The target is an acetyltransferase from Cyanophyceae.

Target sequence: MRWLGPGDGDQVAAVYRDAVISQAQGLYSEPQIRAWAQVAQEPSFRAILERGLGLASCSGSDPGSIEAFAVLEPGHRLSLLYCRGRSSRQGRANALMDRLEQHARASGCTQLHTEASQLSRPLLQRRGWLTAATEDVIFAGLPFQRWRMIKPLTSSRTRHG

Starting minibinder sequence: MSIKVKLPNGLVVEIFELDDGASVRVHRDRPDGLIIVGVNRFVEEADPETLRALVEEAEERLR

Predicted starting complex, target first:
């Protein structure tokens, strides 16, 4: 794994599009998938990469090839978590989250939050993220349901029990 | 837990409390029950100056 840098924008955008197109089938409508995938082309997408702390999971045979990525924005927000369709189910998302949660904890962060989709919610639930609210939003010009989730990073009671 | 404040201009500020700050959403309601998010931001403290700046940003984005 490696931290994202300024030159990674195009690959990250391609991974984002691939992840949405390949994995949202059957969960979202064709117009929702199309609109969601096109967010990767918006200036606001690049702005997230610039202000956030990004981590990439790369190909074992080509360390320059990004297969999955995640971004932790300032203020303890998981803003992006995406994996290429052909590289899914290989533990990449879990490895990214292990490293980002460890980084946040080491930096003194006590809680993370996110707005999860149907794609990320099951993984985050298995990782101990808690659903705090449901919201129905206009995203990329279309209605979507998403889940506000939180992850406490301190567990002082676990050390003594 | 969240605190909702409806502003005179029709925007809604929702402050979701976290252990070390707050997640602040500024949005516009639609007649169909959906919301349009103008801003969604973590802040260490949701003081009046910070909230005013976020509201101004949301107003610009939703014009």
């Amino acid at each position: 794994m490696r931290w994202l840098g300024p030159g990674d924008g195009d690959q990250v955008a391609a991974v984002y599009r691939d992840a949405v197109i390949s994995q949202a089938q059957g969960l979202y409508s064709e117009p929702q998938i199309r609109a969601w995938a096109q967010v990767a082309q918006e200036p606001s997408f690049r702005a997230i990469l610039e202000r956030g702390l990004g981590l990439a999971s790369c190909s074992g045979s080509d360390p320059g090839s990004i297969e999955a990525f995640a971004v932790l924005e300032p203020g303890h927000r998981l803003s992006l978590l995406y994996c290429r369709g052909r590289s899914s189910r290989q533990g990449r998302a879990n490895a990214l989250m292990d490293r980002l949660e460890q980084h946040a904890r080491a930096s003194g962060c006590t809680q993370l939050h996110t707005e999860a989709s149907q794609l990320s919610r099951p993984l985050l639930q298995r990782r101990g993220w808690l659903t705090a609210a449901t919201e129905d939003v206009i995203f990329a010009g279309l209605p979507f349901q998403r889940w506000r989730m939180i992850k406490p990073l301190t567990s002082s009671r676990t050390r003594h029990g | 837990m969240s605190i909702k404040v409806k502003l005179p201009n029709g925007l809604v500020v929702e402050i979701f409390e976290l252990d070390d700050g707050a997640s602040v959403r500024v949005h516009r309601d639609r007649p169909d029950g959906l919301i349009i998010v103008g801003v969604n931001r973590f802040v260490e403290e949701a003081d009046p100056e910070t909230l005013r700046a976020l509201v101004e940003e949301a107003e610009e984005r939703l014009r």

All structures and outcomes here were computed, and none was measured in the lab.

The first trial, L34K/I35A, made predicted binding far worse. In the starting design, Leu34 on the binder's fourth strand rested against the target's Asp136, Ile138 and Pro143. Its neighbor Ile35 touched target Val137 and formed backbone hydrogen bonds with Asp136 and Ile138. The variant could not be placed reliably on the target, perhaps because a charged lysine and a small alanine cover this largely nonpolar patch poorly. The starting design remained the template, the best design so far and the base for further edits.

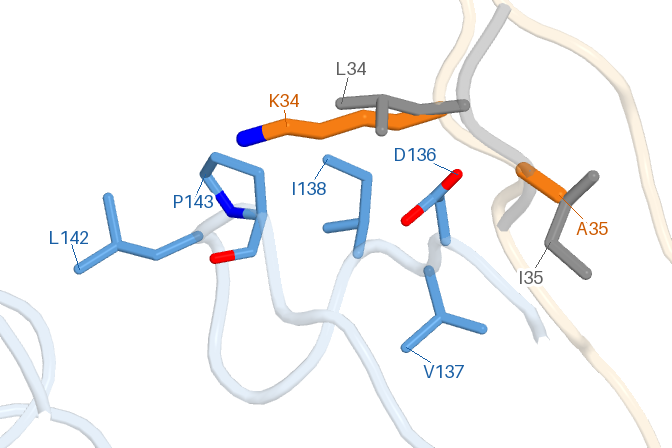
L34K/I35A laid onto the earlier pose, with old side chains in gray, new ones in orange, and target residues including Asp136, Val137, Ile138 and Pro143 in blue. In every panel, a dashed line is a polar contact in that particular model; some don't hold up in repeat predictions, and the text doesn't count them.

The L34P/I35A variant was predicted to bind much less tightly than the template. No convincing complex emerged to replace the old contacts with target Asp136, Val137, Ile138 and Pro143. Proline lacks a backbone NH and tends to distort strands, so it may have upset the pairing next door, although the shared alanine edit could have contributed in both trials.

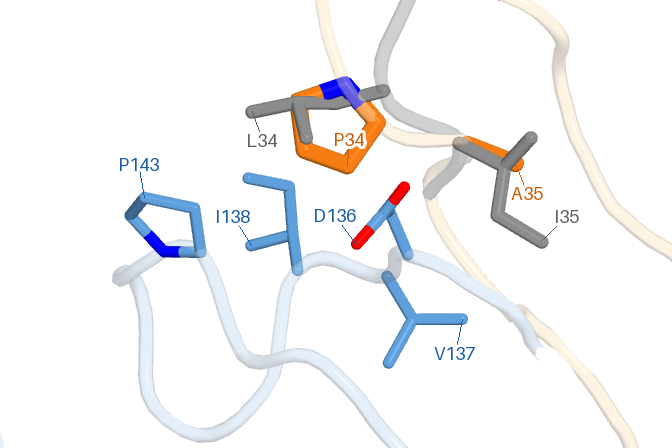
L34P/I35A beside the target's Asp136, Val137, Ile138 and Pro143.

After N40D, the binder was expected to hold on more loosely. Asn40, farther along the fourth strand, had hydrogen-bonded to target Glu115. The aspartate formed salt bridges with the target's Arg146 and Arg148, but also brought negative charge close to its Glu115 and Glu135. In this setting, repulsion may have outweighed attraction, and the edit was set aside.

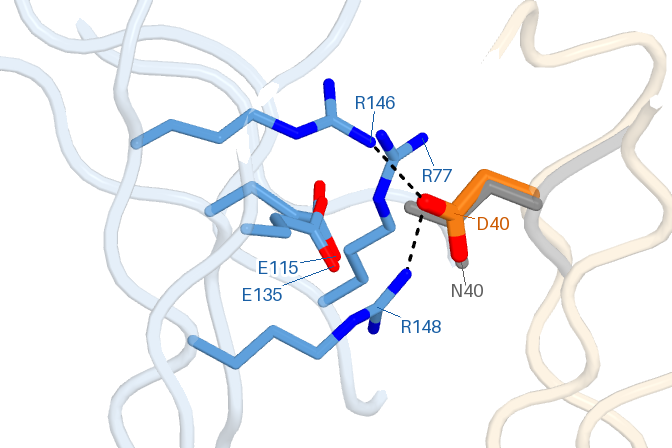
N40D among the target's Arg77, Glu115, Glu135, Arg146 and Arg148.

Next came L18I/N40G, and predicted affinity fell sharply. The binder's Leu18, in a loop, had lain against target Gln111 and His113, while Asn40 supplied the hydrogen bond to target Glu115. The variant had no dependable bound structure. Isoleucine branches closer to the backbone than leucine, and glycine removes a side chain while loosening a strand, so either edit could have been responsible.

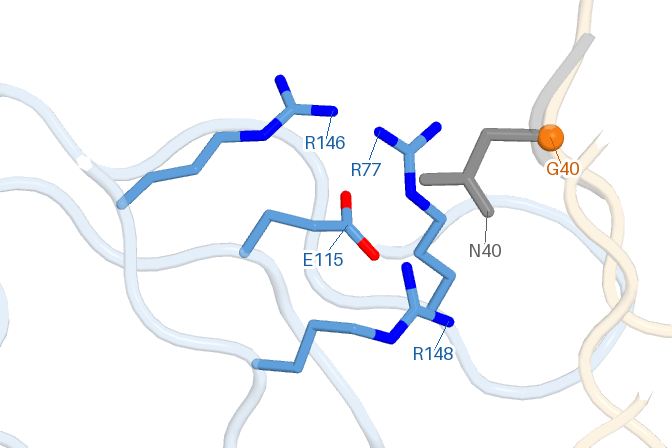
N40G laid onto the earlier pose, near the target's Arg77, Glu115, Arg146 and Arg148.

Consider S23L, which badly hurt modelled binding. Ser23, on the binder's third strand, had fitted against target His113 and hydrogen-bonded to target Arg148. With leucine there, the binder's position became uncertain. Leucine has no hydroxyl to offer the arginine, and it was probably too bulky for the space.

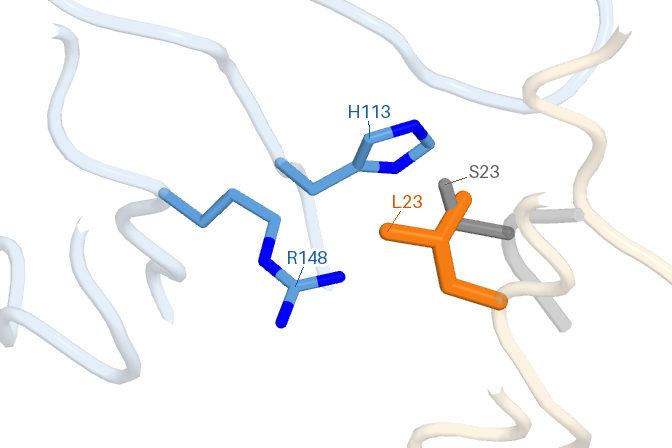
S23L next to the target's His113 and Arg148.

With D19T built in, the binder became a tighter predicted partner. Asp19, in the binder's loop, had leaned on target Gln111 and made a backbone hydrogen bond to it. Threonine preserved both contacts and added a hydrogen bond to target Thr110, while the binder's Asp20 settled against target His76. A small hydroxyl-bearing side chain seems to have seated the loop more snugly. This variant became the template.

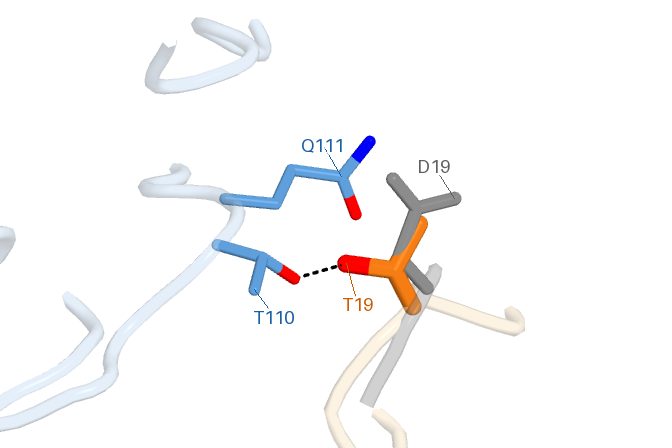
D19T alongside the target's Thr110 and Gln111.

For R25K/L34R, the computed verdict was much weaker binding. Arg25, on the binder's third strand, had formed a salt bridge with target Glu135 while sitting near the positive charge of target Arg148. Leu34 had covered the patch around target Ile138 and Pro143. The variant gave no trustworthy pose. Since lysine preserves the charge at position 25, the new charge at 34 is the likelier culprit, but the edits were not tested separately.

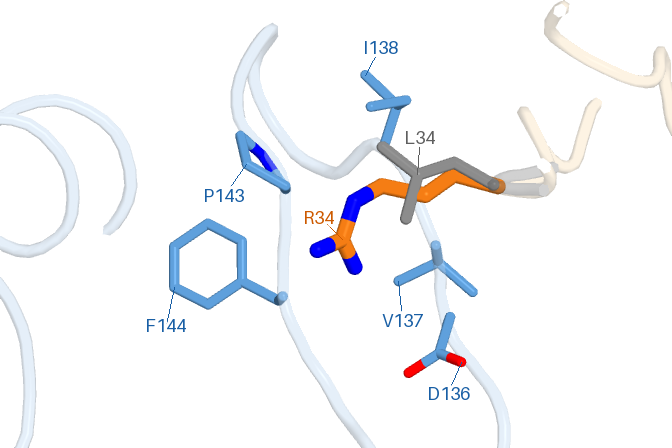
L34R with the target's Asp136, Val137, Ile138, Pro143 and Phe144.

The D20T/R30M variant was expected to bind far less strongly than the template. The binder's Asp20 had tied its loop to the target through hydrogen bonds to the Thr110 side chain and the backbone of Thr110 and Gln111. Threonine kept only the contact with target His76. On the third strand, Met30 touched target Ile138 as arginine had. Elsewhere, binder Ser23 lost its packing against target His113, and binder Phe42 traded target His76 for Gly75. The missing loop bonds are a plausible cause, though R30M may have contributed.

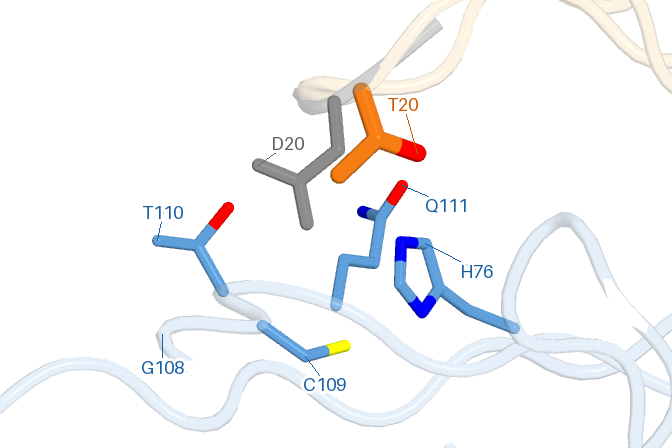
D20T near the target's His76, Thr110 and Gln111.

After R25S, predicted binding stayed about the same. Shortening the binder's Arg25 gave up the salt bridge to target Glu135, but also removed a positive charge beside target Arg148, which the serine only grazed. Binder Glu14 now sat near the like-charged Glu135 as well. The losses and the relief may have roughly cancelled, and the template kept its arginine.

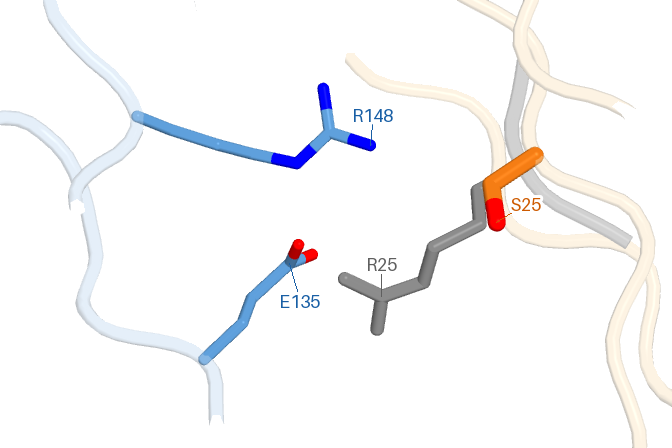
R25S with the target's Glu135 and Arg148.

The next trial was V37W, and computed affinity dropped steeply. Val37, on the binder's fourth strand, had made only glancing contact with target Val137 and Arg146. Tryptophan left the binder without a credible docked position. Light contact need not mean spare room, and the large ring may have crowded the paired strands.

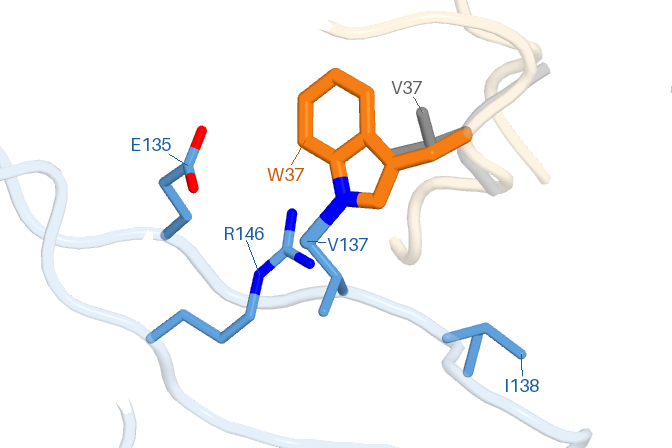
V37W near the target's Glu135, Val137, Ile138 and Arg146.

Now take L18F/L34Y, which greatly weakened predicted binding. Both aromatic rings kept the leucines' partners: binder Phe18 still met target Gln111 and His113, and binder Tyr34 even added target Val137. However, the binder's Thr19 lost its backbone hydrogen bond and packing with target Gln111, and its Asp20 no longer rested on target His76. The extra bulk may have unseated the loop, at a cost that a new salt bridge from binder Glu14 to target Arg148 did not repay. Neither edit can be blamed alone.

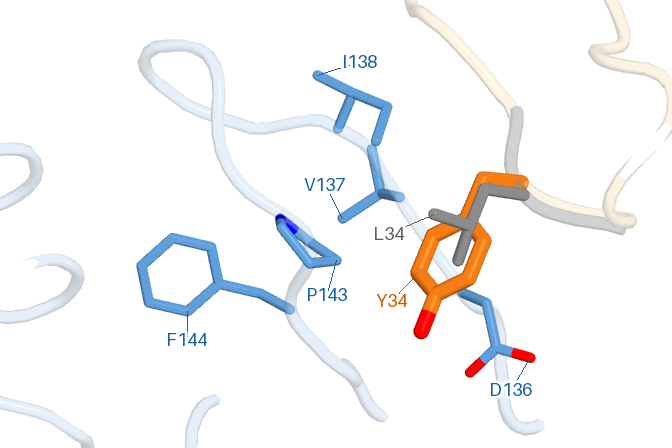
L34Y beside the target's Asp136, Val137, Ile138, Pro143 and Phe144.

Given L18S, the binder was modelled as a far looser partner. Where leucine had nestled against target Gln111 and His113, serine just brushed Gln111. The binder shifted, and its Thr19 again lost both contacts with Gln111. This single edit suggests that leucine's nonpolar bulk helped hold the neighboring loop residues in position.

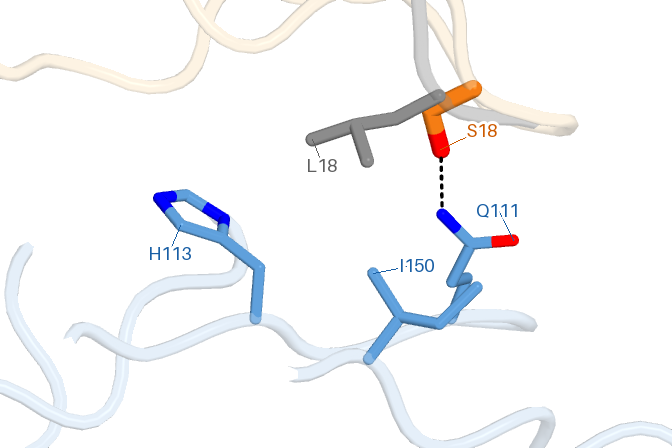
L18S with the target's Gln111, His113 and Ile150.

The verdict on R25S/N40D was an improvement in predicted binding. Binder Ser25 again gave up the salt bridge to target Glu135. At binder position 40, asparagine's hydrogen bonds to target Glu115 and Arg148 gave way to salt bridges with Arg146 and Arg148 and a backbone hydrogen bond to target Arg77, though the aspartate still lay against the negative Glu115. Binder Ser23 also gained a hydrogen bond to target His113, and binder Val37 closed in on target Val137.

Separately, R25S had been neutral, and N40D had hurt the starting design. One reading is that removing the long, positive Arg25 let the aspartate and its neighbors fit better around the target's arginines. Both edits joined D19T in the template.

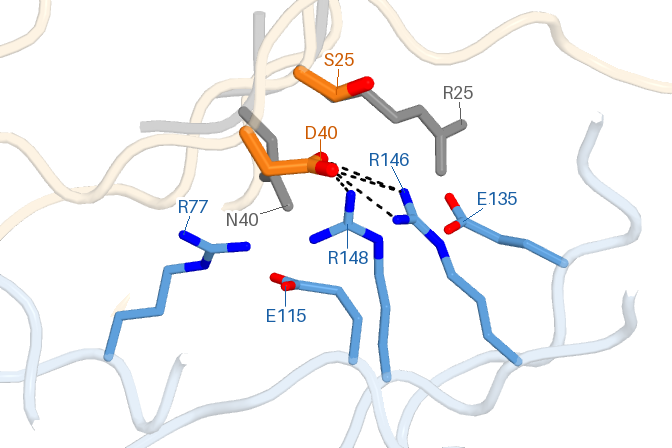
R25S/N40D among the target's Arg77, Glu115, Glu135, Arg146 and Arg148.

Tried on this new background, V37W was predicted to bind far less tightly than the template. The binder's valine had by now been sitting directly against target Val137, and tryptophan again produced no reliable complex. The same result on both backgrounds supports the idea that space here was limited.

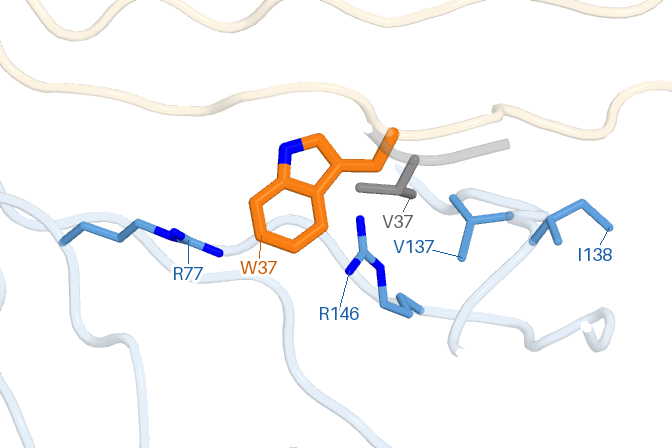
V37W beside the target's Arg77, Val137, Ile138 and Arg146.

After F16Q, the expected grip was much looser. Phe16, on the binder's second strand, had lain against target Arg148, and with glutamine no clear binding arrangement was found. An aromatic ring offers arginine a broad, electron-rich surface, which a flexible amide probably could not replace.

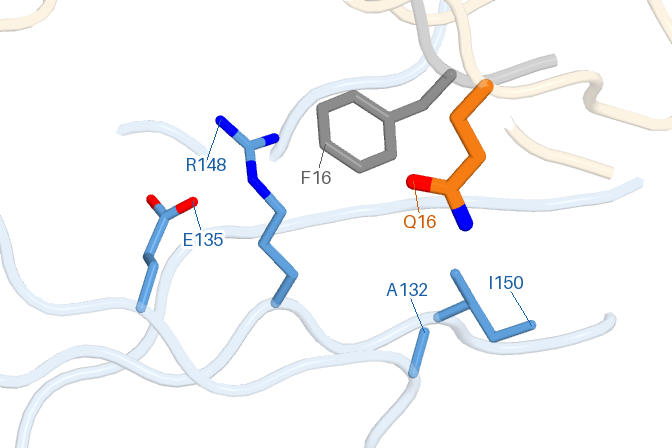
F16Q near the target's Ala132, Glu135, Arg148 and Ile150.

Then came F42Q, with a large drop in predicted affinity. Phe42, on the binder's fourth strand, had been tucked against target Pro74, His76 and His113. Glutamine instead touched target Gly75, Arg77 and His113, and hydrogen-bonded to His113. Meanwhile, binder Asp20 lost its contacts with target His76 and its bond to the backbone of target Gln111. The new hydrogen bond was apparently a poor exchange for the ring's packing and a well-seated loop.

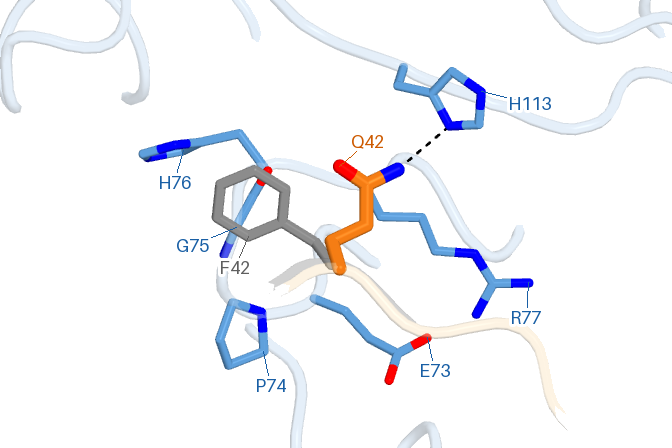
F42Q with the target's Pro74, Gly75, His76, Arg77 and His113.

Turning to G33Q, modelled binding suffered severely. Both glycine and glutamine at this spot on the binder's fourth strand only skimmed target Asp136, so the contacts do not explain the result. Glycine may have allowed a backbone shape that glutamine adopts less easily.

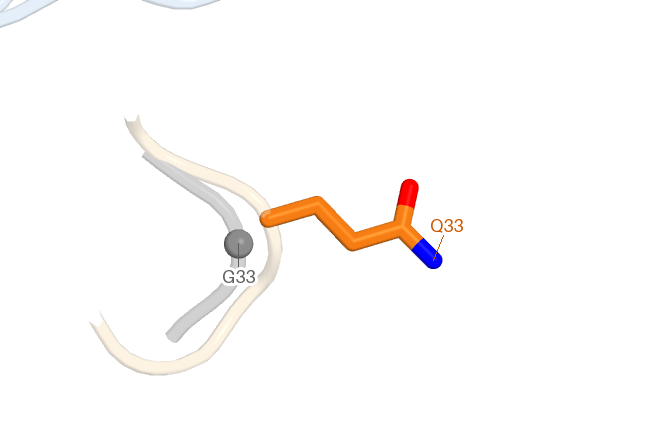
G33Q, with no target residue close enough to be drawn.

With D40E in place, the binder was a looser predicted partner. Like aspartate, the binder's Glu40 formed salt bridges with target Arg146 and Arg148, made a backbone hydrogen bond to target Arg77 and sat near the charge of target Glu115. It no longer packed against Glu115, however. With the charge unchanged, the longer side chain probably fitted less well, and the template kept Asp40.

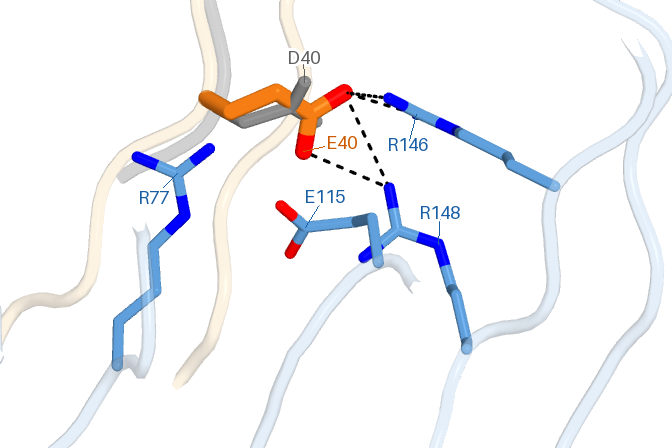
D40E among the target's Arg77, Glu115, Arg146 and Arg148.

The best design overall carried D19T/R25S/N40D. It was predicted to bind far better than the start, and its interface was modelled with confidence.

Best design sequence: MSIKVKLPNGLVVEIFELTDGASVSVHRDRPDGLIIVGVDRFVEEADPETLRALVEEAEERLR

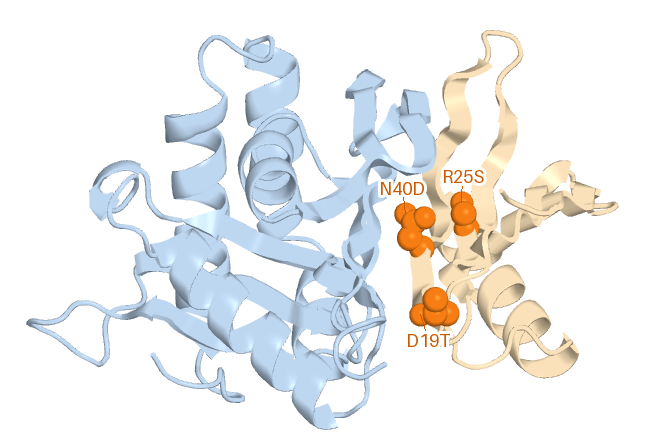
The whole final complex, with the target in pale blue, the binder in pale orange and the side chains changed by D19T/R25S/N40D as orange spheres.

For this target, the predictions favored a binder loop fitted closely to the target's Thr110, Gln111 and His113, with leucine at binder position 18 for packing, and threonine at 19 and aspartate at 20 for hydrogen bonds. They also favored a strand paired with the backbone of target Asp136 and Ile138, carrying the moderately sized nonpolar Leu34, Ile35 and Val37, although 34 and 35 were only changed in combined edits. Phenylalanine was preferred to glutamine both at binder position 16, against target Arg148, and at 42, against target Pro74, His76 and His113.

Around the target's Arg146 and Arg148, the best computed arrangement was serine at binder position 23 and the short acid aspartate at 40, which helped only in the variant that also had serine at 25. The predictions argued against bulk at 23 or 37, shrinking Leu18, lengthening Asp40 and replacing Gly33 with glutamine. Variants with a positive charge, proline or tyrosine at 34 also fared poorly. New contacts gave no net predicted benefit when the binder's loop lost hydrogen bonds along the way.